# An antibody Fv against a Serratia phosphoribosyltransferase family protein

Target sequence, possibly one domain of the protein: MKLGAFLMPAHPRYRSCLFLNGVEPGDNVYIVDDLISTGGALVGLISAVRKAGAEVSGILCVVEKRNYGGARRVFEATGISVQSLIEVDVSGEHSVVVGVNY

Starting Fv, heavy chain (HC) and light chain (LC): VH: QVQLVQSGAEVKKPGASVKLSCKASGYPSRNYVIHWVRQAPGQSLEWLGWIHPKYGRTQYSQKFQDRVTITRDTSARTSYMELSSLRSGDTAVYFCARNNQFLSSLLMYYWGKGTLVTVSS VL: DIQMTQSPDSLAVSLGERATINCKSSQSLPPTDFGRSTLAWYQQKPGQPPKVLIYWTSRRASGVPDRFSASGSGTDFTLTISSLQAADVAVYYCHQSKNFISTFGQGTKVEIK

The site spanned helical residues such as Arg72, Phe75 and Glu76, strand residues such as Tyr30, Glu64 and Glu87, and loop residues including Glu55 and Ser81 to Gln83. Antibody residues carry HC or LC and are numbered sequentially along each chain; unprefixed residues are the target's.

All structures and outcomes were model predictions, and experiments might show otherwise. Each candidate was made from the best design so far, the template, and compared with it.

## 1. HC positions 29 and 52

Swapping HC serine 29 to glutamine and HC histidine 52 to valine was strongly disfavored by the calculation. The serine had hydrogen-bonded to Gln83, and the histidine had rested against Phe75. The candidate could not be placed reliably, and neither swap could be singled out.

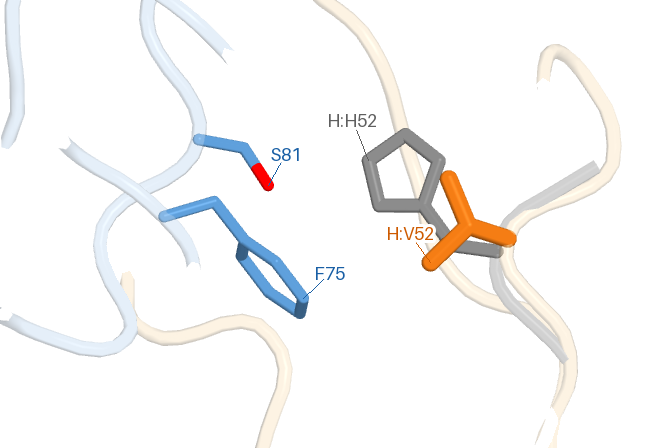
HC histidine 52 to valine, overlaid on the earlier pose near Phe75 and Ser81, with the old side chain gray, the new one orange and target residues blue. Each close-up shows one of several predicted models, with close polar atoms joined by dashes; the description keeps to bonds found in a majority of the models.

## 2. HC position 31, LC positions 35 and 56

With HC asparagine 31 to serine, LC glycine 35 to tyrosine and LC tryptophan 56 to tyrosine, the candidate was predicted to bind worse. The asparagine had contacted Ser81 and hydrogen-bonded to the Val82 backbone, the glycine had grazed Arg50, and the tryptophan had lain against Glu55. No dependable pose emerged to show which change mattered.

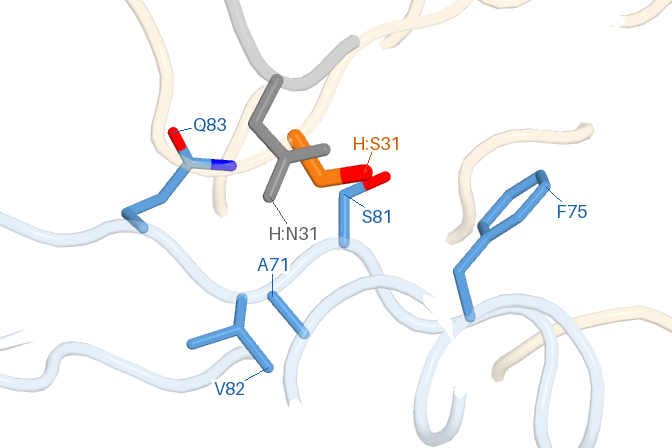
HC asparagine 31 to serine, overlaid on the earlier pose near Ser81, Val82 and Gln83.

## 3. HC position 57

HC arginine 57 to leucine was superior by the score and entered the template. The arginine, in CDR-H2, had formed a salt bridge with Glu76; leucine instead nestled against Arg72, Phe75 and Glu76. An aromatic ring and the aliphatic stems of charged residues can form a nonpolar patch, and covering it was probably worth more than the ion pair. The gain came even though LC Arg36 also lost its salt bridge to Glu55.

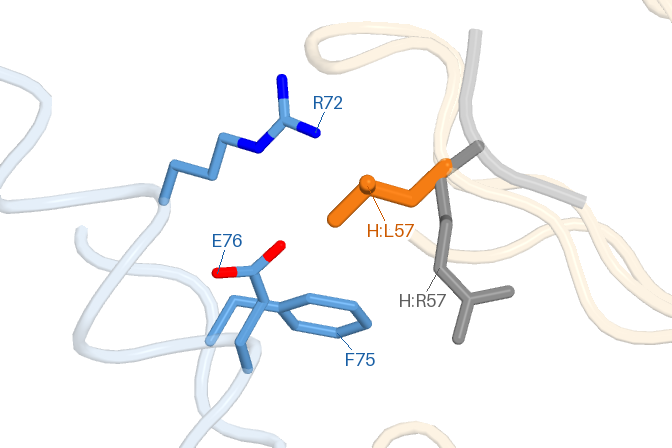
HC arginine 57 to leucine, with Arg72, Phe75 and Glu76.

## 4. LC position 35

The calculation disfavored LC glycine 35 to arginine. The glycine had only brushed Arg50 and Glu55, and arginine did no more with Arg50, Ala77 and Thr78. Other contacts shifted both ways: HC Leu103 gained a backbone hydrogen bond with Ser57, for example, while LC Phe34 lost its packing on Arg50. Like charges, or the loss of glycine's flexibility, may have unsettled CDR-L1.

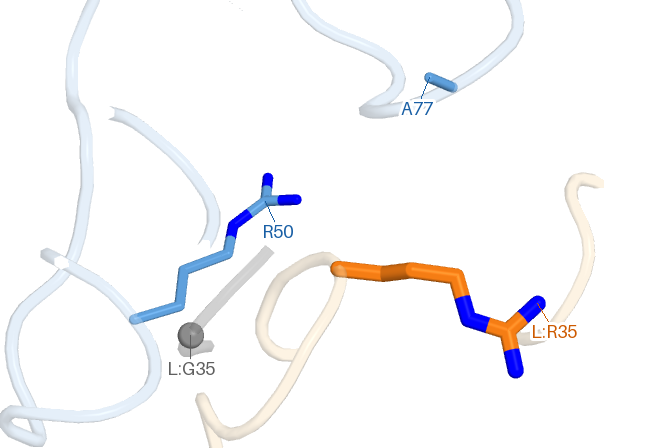
LC glycine 35 to arginine near Arg50 and Ala77, with the old binder overlaid on the new pose.

## 5. LC position 34

LC phenylalanine 34 to leucine was predicted to bind better and was carried forward. The backbone hydrogen bond to Arg50 survived, while packing moved from Arg50 to Ser47. The smaller side chain may have fitted this surface more easily, though the contacts gave no decisive explanation.

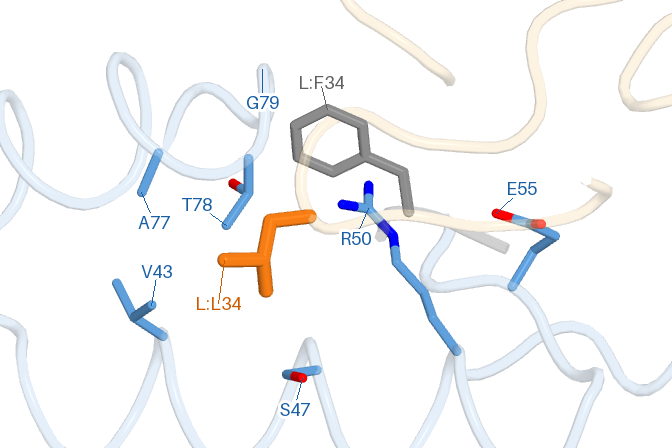
LC phenylalanine 34 to leucine, with Ser47, Arg50 and nearby target residues.

## 6. HC position 31

HC asparagine 31 to glycine proved far inferior by the score. The asparagine, in CDR-H1, had hydrogen-bonded to the Val82 backbone and to Gln83, and also leaned on Gln83. Glycine offered only a backbone hydrogen bond to Gln83. The amide, both a donor and an acceptor, appeared to anchor this loop.

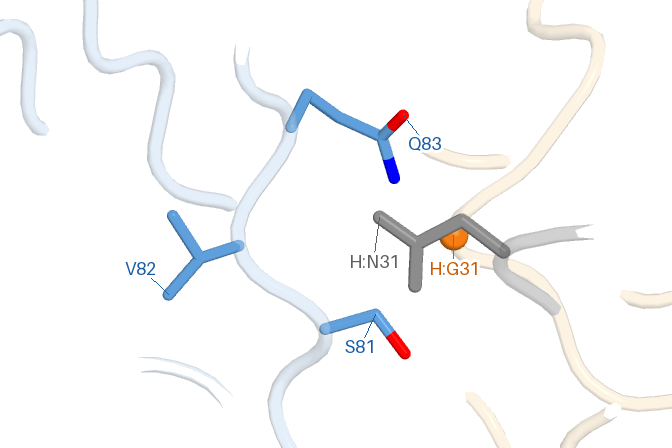
HC asparagine 31 to glycine, with Ser81, Val82 and Gln83.

## 7. HC position 57

For HC leucine 57 to lysine, much worse binding was predicted. Leucine had covered Arg72, Phe75 and Glu76, whereas the lysine candidate had no trustworthy pose. Both positively charged residues had now trailed leucine, suggesting that nonpolar coverage mattered more than a charge complementary to Glu76.

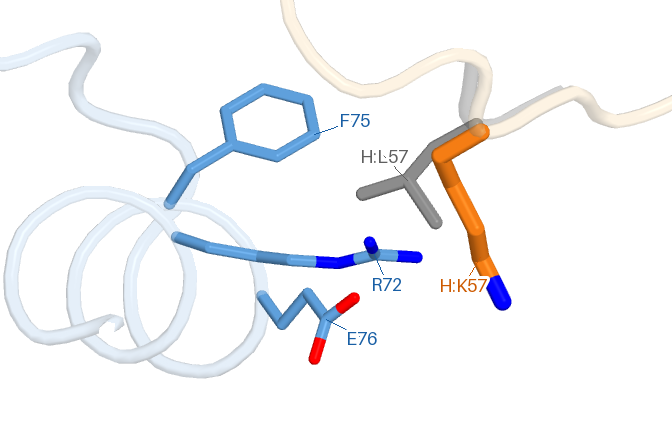
HC leucine 57 to lysine, with Arg72, Phe75 and Glu76.

## 8. HC position 106, LC position 100

Together, HC leucine 106 to phenylalanine and LC phenylalanine 100 to lysine were favored by the calculation, and both were kept. In CDR-H3, the leucine had made no lasting contact, but the new ring reached Phe75 and Gly79. In CDR-L3, lysine traded packing on Glu76 and Gly79 for a hydrogen bond to the Glu76 backbone. Elsewhere, HC Tyr55 gained a backbone hydrogen bond to Arg72, and LC Leu34 lost its bond to Arg50. The pair plausibly improved coverage of Phe75, but their shares could not be separated.

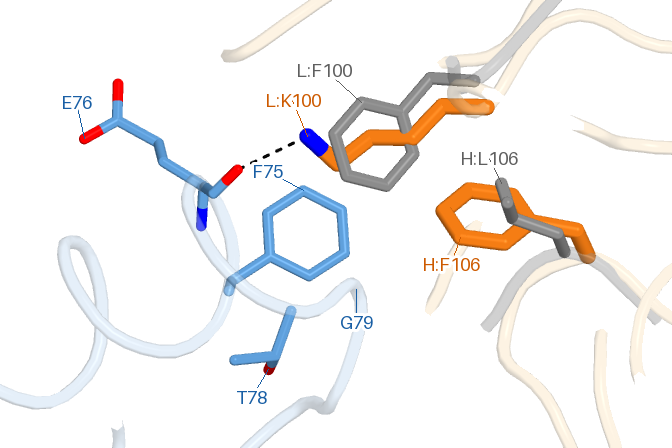
HC leucine 106 to phenylalanine and LC phenylalanine 100 to lysine, with Phe75, Glu76 and Gly79.

## 9. HC position 101

HC glutamine 101 to serine was inferior by the score. Glutamine had merely skimmed Ser57, whereas serine sat against Gln83. HC Ser105 gained a hydrogen bond to Ser81, but HC Asn31 lost a hydrogen bond and packing with Gln83. Disturbing that anchor may have outweighed the gains.

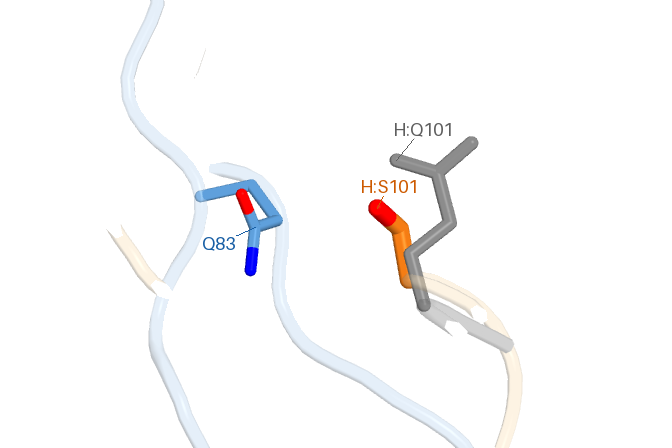
HC glutamine 101 to serine, with Gln83.

## 10. HC position 33

The calculation strongly disfavored HC valine 33 to tryptophan. Valine had been one of several side chains around Phe75, and no credible pose was found with tryptophan. The indole was probably too large for the space.

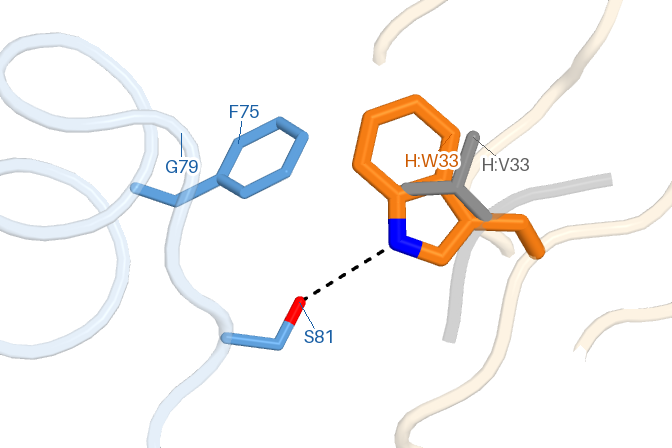
HC valine 33 to tryptophan, with Phe75, Gly79 and Ser81.

## 11. HC positions 55 and 105

A candidate combining HC tyrosine 55 to tryptophan with HC serine 105 to histidine was predicted to bind far worse. Tryptophan retained the packing on Ala71, Arg72 and Phe75, but not the backbone hydrogen bond to Arg72. Histidine replaced serine's bond to the Gly79 backbone with bonds to Ser81 and packing on Phe75, Ile80 and Ser81. The pose shifted, and HC Asn31 lost contacts with Gln83. Added bulk at either position may have displaced the Fv.

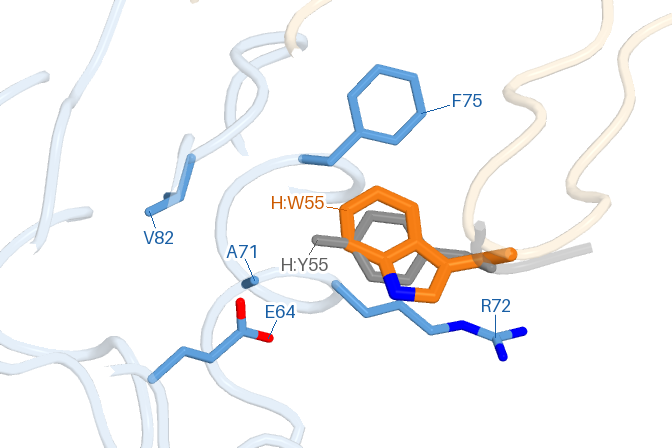
HC tyrosine 55 to tryptophan, with Ala71, Arg72 and Phe75.

## 12. HC position 101, LC positions 34 and 37

HC glutamine 101 to arginine, LC leucine 34 to tyrosine and LC serine 37 to aspartate left the score essentially unchanged, and the template stood. Arginine only grazed Tyr30 and Ser57, tyrosine exchanged packing on Arg50 for glancing contacts, and aspartate lost serine's faint touch on Glu55. These residues seemed peripheral, although opposing effects could have cancelled.

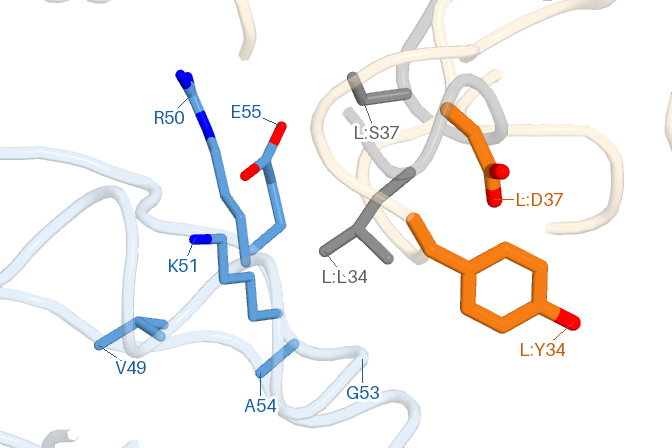
LC leucine 34 to tyrosine and LC serine 37 to aspartate, with Arg50, Lys51, Gly53 and Glu55.

## 13. HC position 55, LC positions 59 and 101

The combination of HC tyrosine 55 to histidine, LC arginine 59 to threonine and LC isoleucine 101 to arginine was predicted to bind better and became the template. Histidine still covered Ala71, Arg72 and Phe75, without the backbone hydrogen bond to Arg72. Threonine gave up arginine's bond to the Gly26 backbone, and LC position 101 had no persistent contact before or after. Meanwhile, LC Arg36 gained hydrogen bonds to Asn28 and the Asp27 backbone. That rearrangement may have helped, but no single swap could be credited.

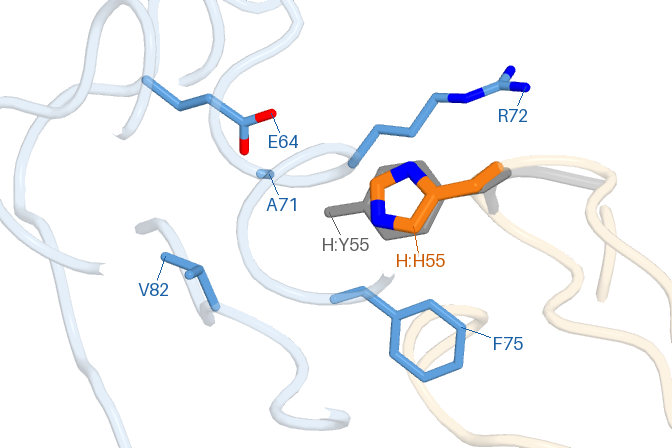
HC tyrosine 55 to histidine, with Ala71, Arg72 and Phe75.

## 14. HC position 29

HC serine 29 to glycine was disfavored by the calculation. By then the serine had no stable target contact; glycine brushed Asn101, and HC Asn31 gained a backbone hydrogen bond to Gln83. The contacts did not explain the decline, though a looser CDR-H1 was one possibility.

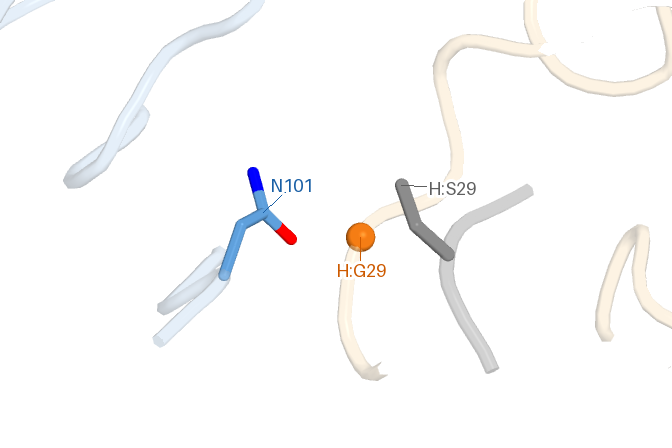
HC serine 29 to glycine near Asn101, with the old binder overlaid on the new pose.

## 15. HC positions 53 and 55, LC position 34

Swapping HC proline 53 to threonine, HC histidine 55 to tyrosine and LC leucine 34 to phenylalanine gave a candidate far inferior by the score. Neither proline nor threonine engaged the target steadily, and tyrosine covered the same residues as histidine. Phenylalanine lost leucine's packing on Thr78 and its backbone hydrogen bond to Arg50. That loss fitted candidate 5, but removing a proline may also have loosened CDR-H2.

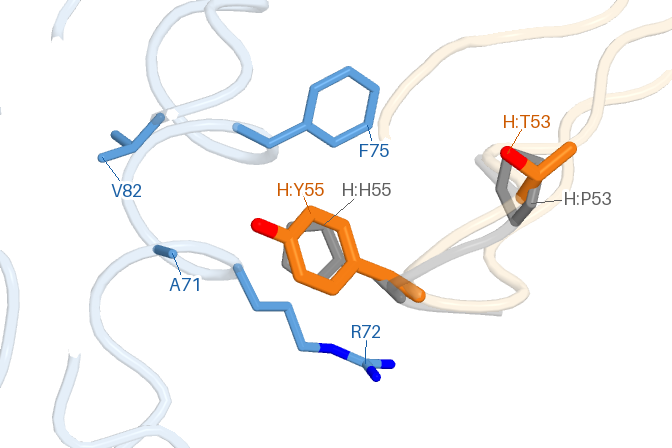
HC histidine 55 to tyrosine and HC proline 53 to threonine, with Ala71, Arg72 and Phe75.

## What the predictions favored

Candidate 13 was the best overall, predicted to bind far better than the starting Fv and with a confidently modelled interface. It carried HC His55, HC Leu57, HC Phe106, LC Leu34, LC Thr59, LC Lys100 and LC Arg101.

Final sequence: VH: QVQLVQSGAEVKKPGASVKLSCKASGYPSRNYVIHWVRQAPGQSLEWLGWIHPKHGLTQYSQKFQDRVTITRDTSARTSYMELSSLRSGDTAVYFCARNNQFLSSFLMYYWGKGTLVTVSS VL: DIQMTQSPDSLAVSLGERATINCKSSQSLPPTDLGRSTLAWYQQKPGQPPKVLIYWTSTRASGVPDRFSASGSGTDFTLTISSLQAADVAVYYCHQSKNKRSTFGQGTKVEIK

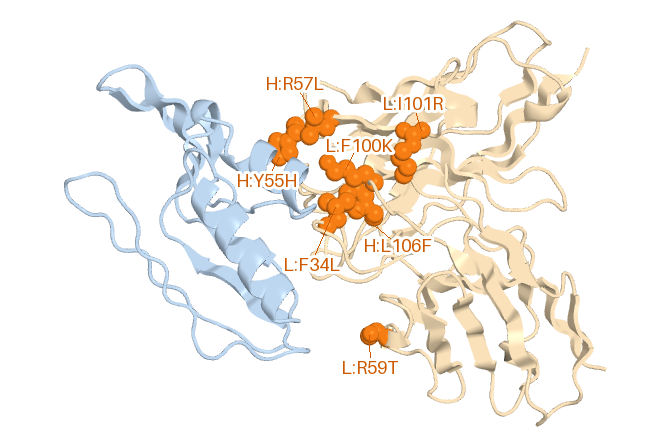
The whole final complex, with the target pale blue, the binder pale orange and side chains that differ from the start as orange spheres.

The predictions favored a close-fitting shell around Phe75: compact HC Val33, nonpolar HC Leu57, and the rings of HC Trp50, HC His52, HC His55 and HC Phe106. At the light-chain edge, LC position 34 did better with leucine than phenylalanine. Single swaps supported the choices at HC positions 33 and 57 and LC position 34, as well as the amide of HC Asn31, which held Val82 and Gln83.

Other contacts were never tested alone. HC Lys54 paired with Glu64 and Glu87, HC Arg30 with Glu87, and HC Phe102 covered Tyr30. HC Ser105 and LC Lys100 bonded to the target backbone, while LC Arg36 bonded to Asp27 and Asn28.

The calculation argued against positive charge at HC position 57 or LC position 35, tryptophan at HC position 33, glycine at HC positions 29 or 31, and serine at HC position 101. Overall, it appeared to favor snug coverage of Phe75 with the neighboring polar anchors left intact.